# Side-chain changes in a nanobody designed against the molybdopterin synthase sulfur carrier subunit

The target is the bacterial molybdopterin synthase sulfur carrier subunit.

Target sequence: MSVHVKYFASLRETIGRSSDEISITGPATVEQIWQQTTSGMQRPERVLVAINQEYADFAQVVNDGDEVAFFPPVTGG

Starting nanobody, numbered sequentially along the chain: QVQLVESGGGLVQAGGSLRLSCAASGLTDIINRRGWFRQAPGKEREFVAAINIFGTTEYADSVKGRFTISRDNSKNTQYLQMNSLKPEDTAVYYCAADDGFHGREESDYDYWGQGTQVTVSS

Modelled complex:
């Protein structure tokens, strides 16, 4: 399974890069993708996720060829 | 408090070009979608263009091929490059933003600028 991972906004600085391309045997949840791409980095409290430009959650299963995006919520002043 | 401020409006001859800018402040991070709307005198505000955090763009049919929306996330600024301007492009242009990814409805956008006047003379 091939998954395109992207990091946006301040997460790019936190992660230290803007994207990852990963291969996984078998089905995986968004949570498992996060663990693999970030080497188990402690997830910031308010990380949001999208699959193929639609909001998703960390329990959702990711399919081959999906684009998984991680980003923080926008907080106004 | 989030604020959007447009700049770059003005008077231009038909066939000319103009580039609008919209700077955002009061955000702790990058907002997902940036858009432009416009309102001509006596008319309802209409959708012009939008770009989301992924780089996906949408354009009104009336401007497709002539206008280009872009964003510079490092400056928290969006742009509208307007080429081949026509008198019917005369309007107040408003920048807008929200946390969605898609859609052209005015009600989808949470944040709005004050508007900048664009006048295209024949």
């Amino acid at each position: 399974m091939s998954v395109h991972v992207k990091y946006f906004a301040s997460l790019r600085e936190t992660i230290g890069r803007s994207s990852d391309e990963i291969s996984i045997t078998g089905p995986a949840t968004v949570e498992q993708i996060w663990q693999q791409t970030t080497s188990g980095m402690q997830r910031p409290e308010r990380v949001l996720v999208a699959i193929n430009q639609e909001y998703a959650d960390f329990a959702q299963v990711v399919n081959d060829g999906d684009e998984v995006a991680f980003f923080p919520p926008v907080t106004g002043g | 408090q989030v604020q959007l401020v447009e700049s770059g409006g003005g008077l231009v001859q038909a066939g000319g070009s103009l580039r609008l800018s919209c700077a955002a402040s009061g955000l702790t991070d990058i907002i997902n979608r940036r858009g432009w709307f416009r309102q001509a005198p006596g008319k309802e505000r209409e959708f012009v263009a939008a770009i989301n955090i992924f780089g996906t763009t949408e354009y009104a049919d009336s401007v497709k091929g002539r206008f280009t929306i872009s964003r510079d996330n490092s400056k928290n600024t969006q742009y509208l490059q307007m080429n081949s301007l026509k008198p019917e492009d005369t309007a107040v242009y408003y920048c807008a933003a929200d946390d969605g990814f898609h859609g052209r409805e005015e009600s989808d956008y949470d944040y709005w600028g004050q508007g900048t006047q664009v006048t295209v003379s024949s």

All structures here are computer models, and all effects on binding are predicted from them rather than measured.

## Step 1: Asn32His/Ile53Met

Asn32His/Ile53Met is a predicted improvement and is carried forward. In CDR1, His32 keeps the asparagine's hydrogen bond to target Tyr55 and adds contact with target Phe71 and Val74. In CDR2, Met53 touches target Phe8, as isoleucine did, and also reaches Phe71. Binder Thr28 and Asp29 give up some hydrogen bonding, which broader nonpolar contact may outweigh, although neither change can be credited alone.

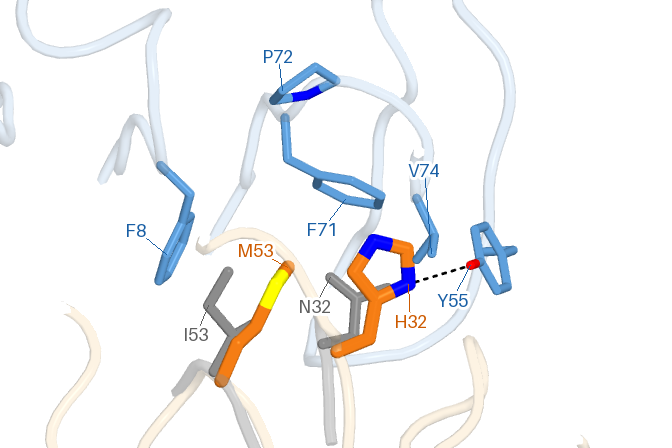
Asn32His/Ile53Met near target Phe8, Tyr55, Phe71 and Val74, with old side chains gray, new ones orange and target residues blue. These views use one predicted model apiece and draw its polar contacts as dashes; the description keeps to bonds found in a majority of the models.

## Step 2: Asp29Asn/Asn52Lys

Predicted binding after Asp29Asn/Asn52Lys is far weaker. Asp29 in CDR1 lies against target Ala9, and Asn52 in CDR2 hydrogen-bonds to target Gln53, but the variant cannot be placed reliably. A long, charged lysine may fit poorly where a short amide served, though the loss of charge at binder position 29 could also matter.

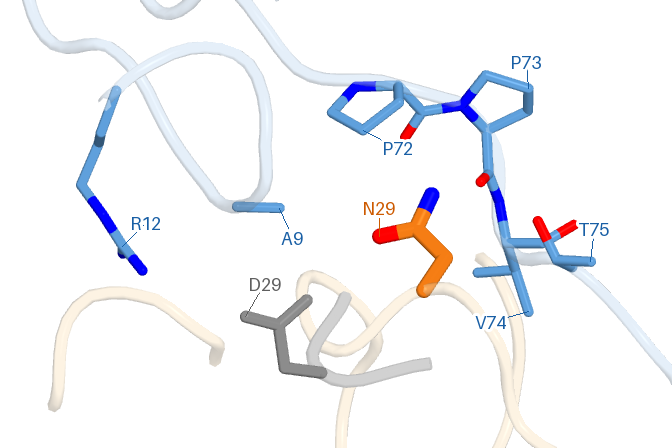
Asp29Asn, with the variant laid onto the earlier pose, near target Ala9, Pro72 and Val74.

## Step 3: Ile30Ala/Glu58Asp

Carrying Ile30Ala/Glu58Asp, the binder is expected to bind better, and both changes are kept. Ile30 in CDR1 rested against target Ala9, which alanine only grazes. Position 58 in CDR2 makes no consistent target contact with either acid, and binder His32 loses its hydrogen bond to target Tyr55. The contacts do not explain the gain.

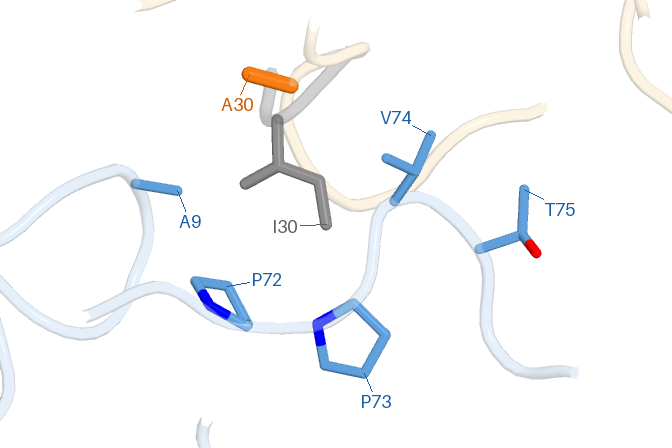
Ile30Ala near target Ala9, Pro72 and Val74.

## Step 4: Ile31Val

Ile31Val, when placed in the best design so far, leaves predicted binding about where it was and is not kept. This CDR1 isoleucine touches target Val74, while valine touches Phe71 and Pro72 as well. Either branched hydrophobic residue seems to suit this nonpolar patch.

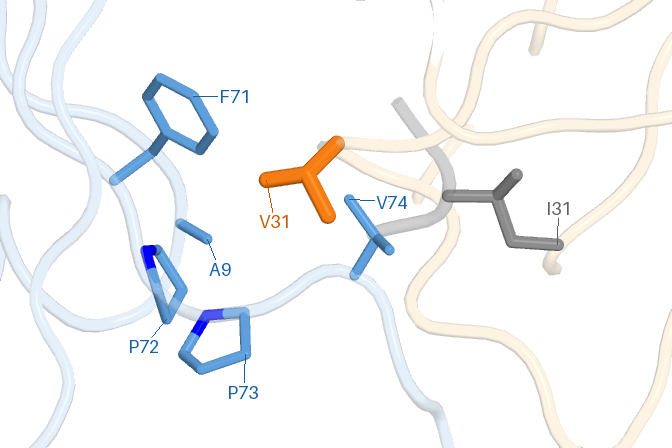
Ile31Val near target Phe71, Pro72 and Val74.

## Step 5: His32Ala

What is modeled here is His32Ala, which appears to enhance binding and is carried forward. The histidine, already without its hydrogen bond, leaned on target Val74, which alanine only brushes. However, binder Thr28 gains side-on contact and a backbone-to-backbone hydrogen bond with that valine, and binder Ile31 gains contact with target Ala9. Removing the ring may let CDR1 settle more closely against the target.

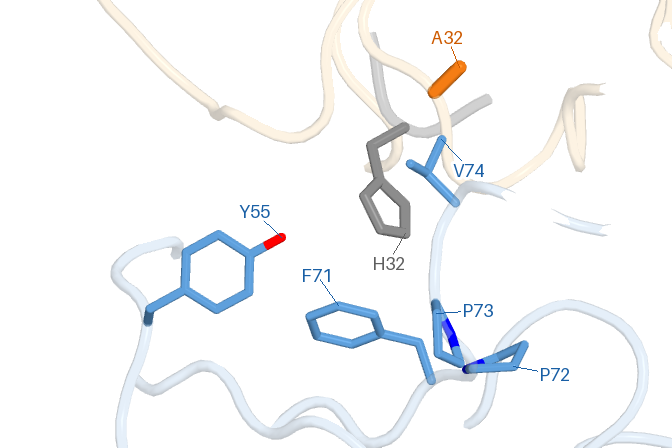
His32Ala near target Tyr55, Phe71 and Val74.

## Step 6: Phe101Tyr

The predicted binding outlook for Phe101Tyr is strongly negative. Phe101 in CDR3 sits among target Ala50, Gln53, Glu54, Tyr55 and Phe71, whereas the tyrosine variant finds no dependable binding arrangement. The site may offer neither room nor a polar partner for the added hydroxyl.

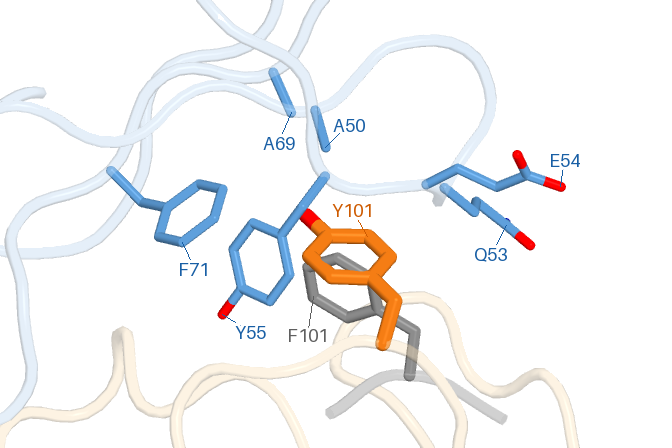
Phe101Tyr among target Ala50, Gln53, Glu54, Tyr55 and Phe71.

## Step 7: Thr56Leu

Thr56Leu amounts to a predicted setback. The CDR2 threonine hydrogen-bonds to target Gln53, a bond that leucine's side chain cannot make, and only a faint contact remains. Binder Asn52 also loses its bond to the same glutamine, suggesting that these small polar residues hold it cooperatively.

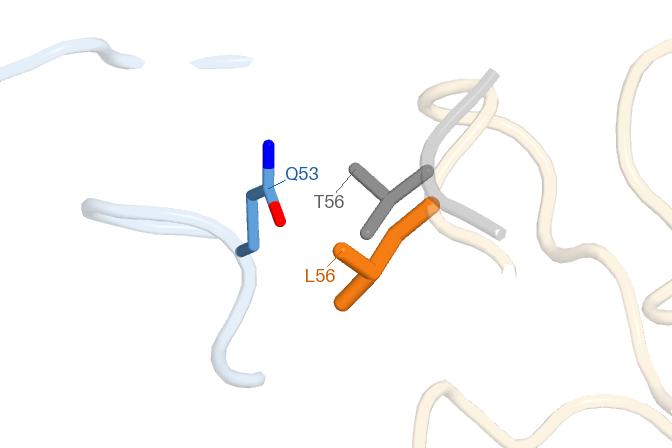
Thr56Leu beside target Gln53.

## Step 8: Asn52Lys/Asp99Glu

Binding after Asn52Lys/Asp99Glu is computed to be much weaker. Binder Asn52 bonds to target Gln53, while Asp99 in CDR3 touches target Val74 and bonds through its backbone to target Tyr55. The variant yields no trustworthy complex. Lysine at binder position 52 again accompanies a large loss, but it has not been separated from its companion changes.

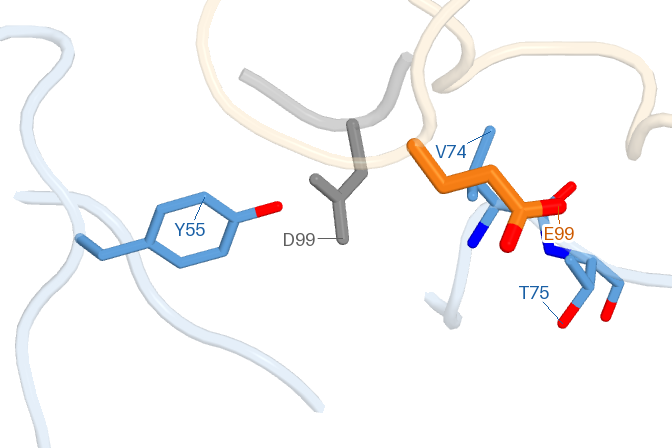
Asp99Glu, with the variant laid onto the earlier pose, near target Tyr55, Val74 and Thr75.

## Step 9: Ile31Val/Asp110Ala

With Ile31Val/Asp110Ala, the binder is predicted to bind much like the best design so far, and neither change is retained. Binder Ile31 now spans target Phe8, Ala9, Phe71, Pro72 and Val74, of which valine keeps only Phe71 and Val74. Those may be the contacts that matter most. Position 110 in CDR3 has no lasting target contact before or after.

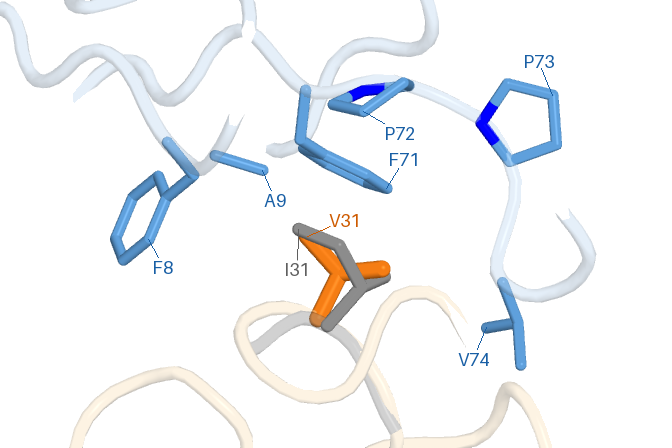
Ile31Val near target Phe8, Ala9, Phe71, Pro72 and Val74.

## Step 10: Met53Val/Asp99Met

Introducing Met53Val/Asp99Met shifts predicted binding very unfavorably. Binder Val53 still meets target Phe8 and Phe71, and binder Met99 preserves the backbone bond to target Tyr55 and the contact with Val74. Elsewhere, binder Phe54 gains contact with target Phe71, but binder Ile31 loses it, and Thr28 loses its hold on target Val74. The cost may therefore arise indirectly, through a loosened CDR1.

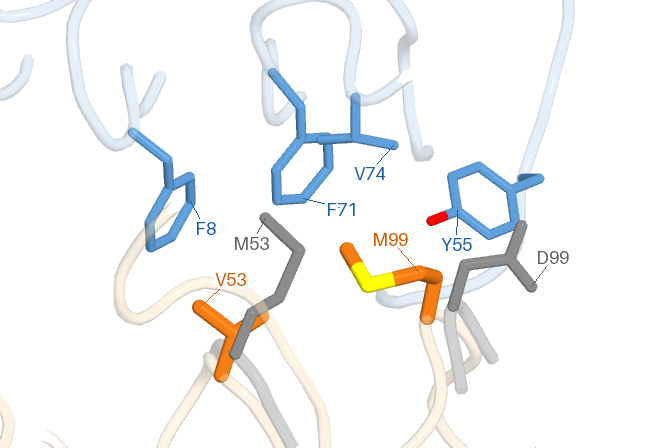
Met53Val/Asp99Met near target Phe8, Tyr55, Phe71 and Val74.

## Step 11: Phe54Ala

In the model, Phe54Ala appears to impair binding severely. This CDR2 ring covers target Phe8 and Ala69, both on strands, and touches target Gln53. With alanine, the binder has no well-defined placement, probably because a methyl group cannot replace so much buried nonpolar surface.

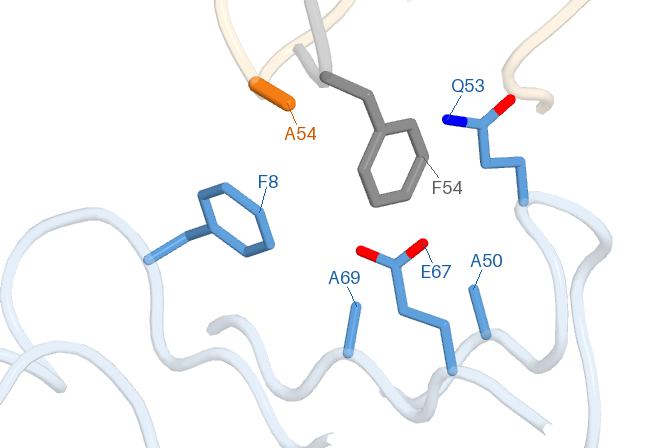
Phe54Ala near target Phe8, Gln53 and Ala69.

## Step 12: Leu27Met

The computed outlook for Leu27Met is neutral, and the change is not kept. Leucine in CDR1 only skims target Val74, whereas the longer, flexible methionine rests against it. That extra contact seems insufficient by itself.

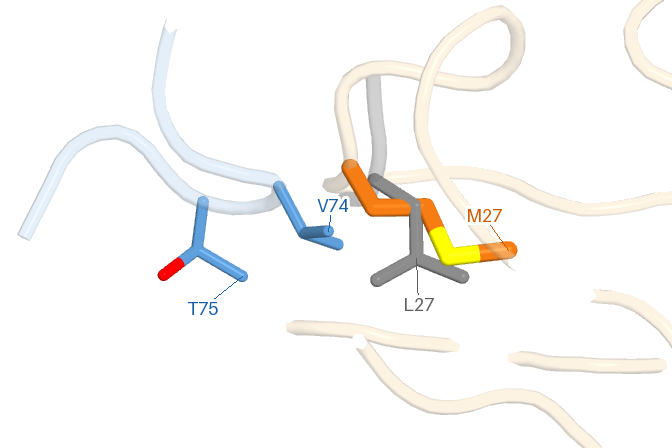
Leu27Met near target Val74 and Thr75.

## Step 13: Met53Ile/Glu105Tyr

Met53Ile/Glu105Tyr is a large predicted setback. Restoring isoleucine at binder position 53 keeps contact with target Phe71 but loses Phe8. Position 105 in CDR3 makes no stable target contact with either residue, and binder His102 loses a hydrogen bond to target Glu54. Unbranched methionine may fit the aromatic pair better than isoleucine or valine, although no step isolates this position.

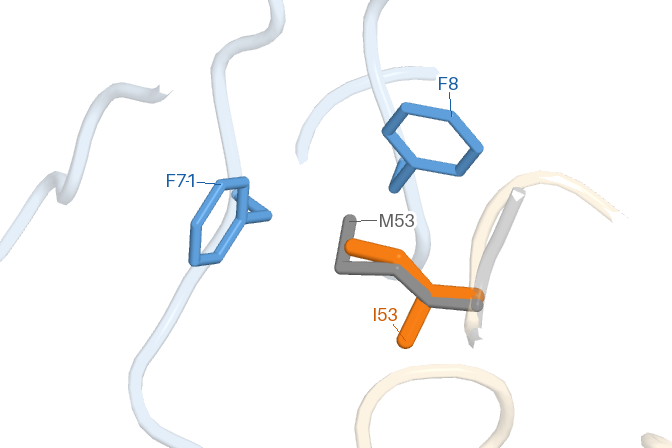
Met53Ile beside target Phe8 and Phe71.

## Step 14: Asp99Ile/Phe101His

Expected binding after Asp99Ile/Phe101His is far weaker. The variant has no credible docked arrangement, so the CDR3 contacts around target Tyr55, Phe71 and Val74 cannot be traced. A smaller, more polar histidine may fill the phenylalanine's site poorly, and the branched isoleucine may also disturb the loop.

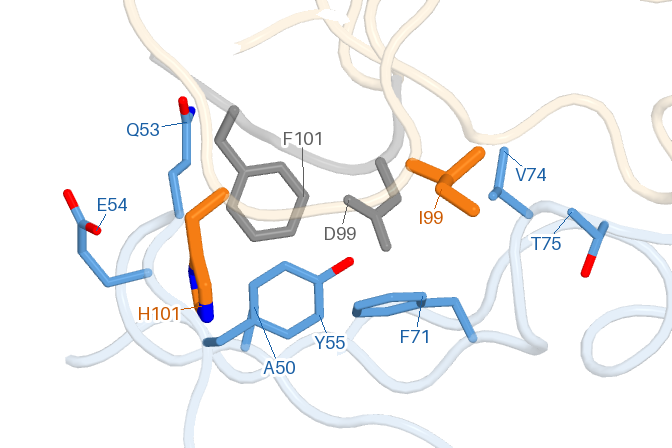
Asp99Ile/Phe101His, with the variant laid onto the earlier pose, near target Ala50, Tyr55, Phe71 and Val74.

## Step 15: Thr28Leu/Ile31Arg

Carrying Thr28Leu/Ile31Arg, the binder is predicted to bind far worse. Binder Leu28 retains neither the threonine's backbone bond nor its contact with target Val74. Of the broad patch that isoleucine covered, binder Arg31 touches only target Ala9. Binder Asp29 gains contact with target Val74, evidently without compensating. A long, charged side chain probably suits this nonpolar surface badly, but either change could contribute.

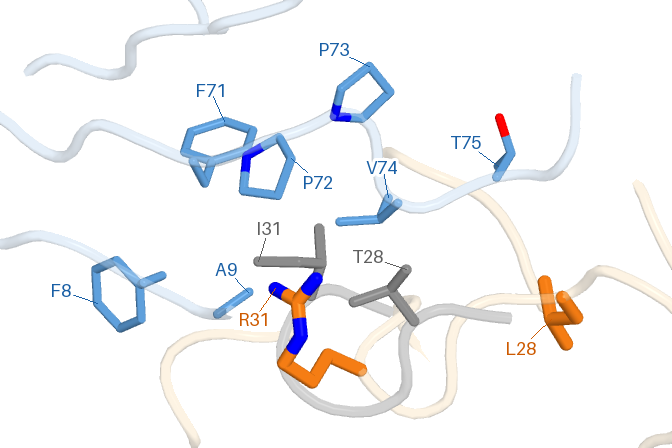
Thr28Leu/Ile31Arg near target Phe8, Ala9, Phe71, Pro72 and Val74.

## Step 16: Leu27Met/Ile31Val

Leu27Met/Ile31Val, when placed in the best design so far, shifts predicted binding favorably and is carried forward. Binder Met27 firms up leucine's marginal contact with target Val74, and binder Val31 narrows isoleucine's footprint to target Phe71 and Val74. Binder Ala32 now also rests against that valine. Since each change was about neutral in earlier steps, the benefit may come from their combined fit around it.

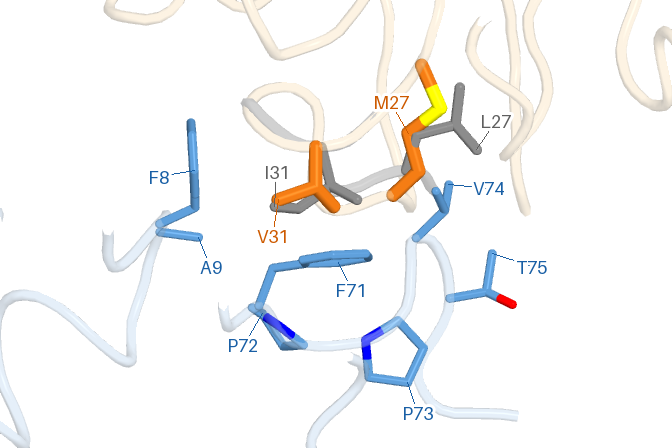
Leu27Met/Ile31Val near target Phe71, Pro72 and Val74.

## Step 17: Phe54Ser

The change modeled here is Phe54Ser, and it appears to impair binding greatly. Without the ring over target Phe8, Gln53 and Ala69, the binder's position becomes uncertain. Small, polar serine fares like alanine, which supports a need for a large nonpolar side chain.

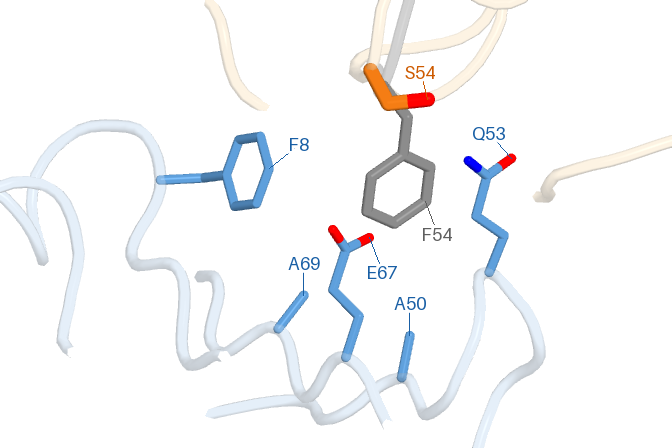
Phe54Ser, with the variant laid onto the earlier pose, near target Phe8, Gln53 and Ala69.

## Step 18: Phe101Trp

For Phe101Trp, the predicted binding outlook is very poor. The phenylalanine fits among target Ala50, Gln53, Glu54, Tyr55 and Phe71, but the bulkier indole gives no convincing complex. Together with the tyrosine and histidine variants, this suggests a site selective for both size and nonpolar character.

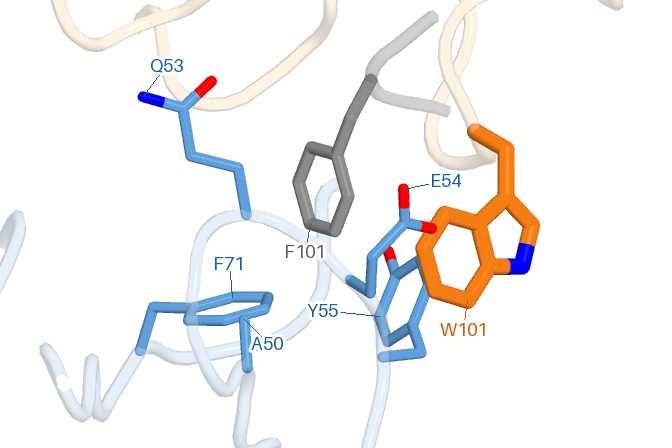
Phe101Trp, with the variant laid onto the earlier pose, among target Ala50, Gln53, Glu54, Tyr55 and Phe71.

## The final design and what the target favors

The best design overall comes from step 16 and differs from the start by Leu27Met/Ile30Ala/Ile31Val/Asn32Ala/Ile53Met/Glu58Asp. Its interface is modeled with confidence, and its predicted binding is far better than that of the starting nanobody.

Final sequence: QVQLVESGGGLVQAGGSLRLSCAASGMTDAVARRGWFRQAPGKEREFVAAINMFGTTDYADSVKGRFTISRDNSKNTQYLQMNSLKPEDTAVYYCAADDGFHGREESDYDYWGQGTQVTVSS

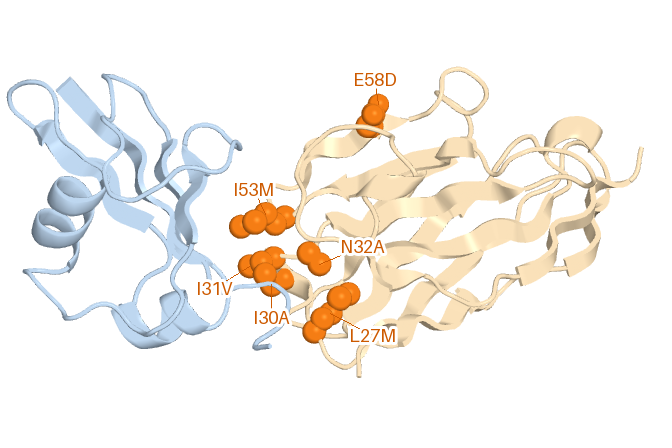
The whole final complex, with the target pale blue, the binder pale orange and side chains that differ from the start as orange spheres.

The predictions favor phenylalanine at binder positions 54 and 101, the first over target Phe8 and Ala69 and the second beside target Ala50, Tyr55 and Phe71. They tentatively favor methionine at binder position 53, bridging target Phe8 and Phe71. Around target Val74, they favor a close-fitting CDR1, with flexible Met27, compact Val31 and Ala32, and a backbone hydrogen bond from Thr28. Target Gln53 is best served by polar partners, namely binder Asn52 and Thr56, with His102 bonding to its backbone. Binder Asp99, whose backbone bonds to target Tyr55, is best left alone.

The predictions argue against shrinking binder Phe54, exchanging Phe101 even for another aromatic residue, or replacing Thr56 with leucine. On the less direct evidence of paired changes, they also disfavor long, positively charged side chains at binder positions 31 and 52.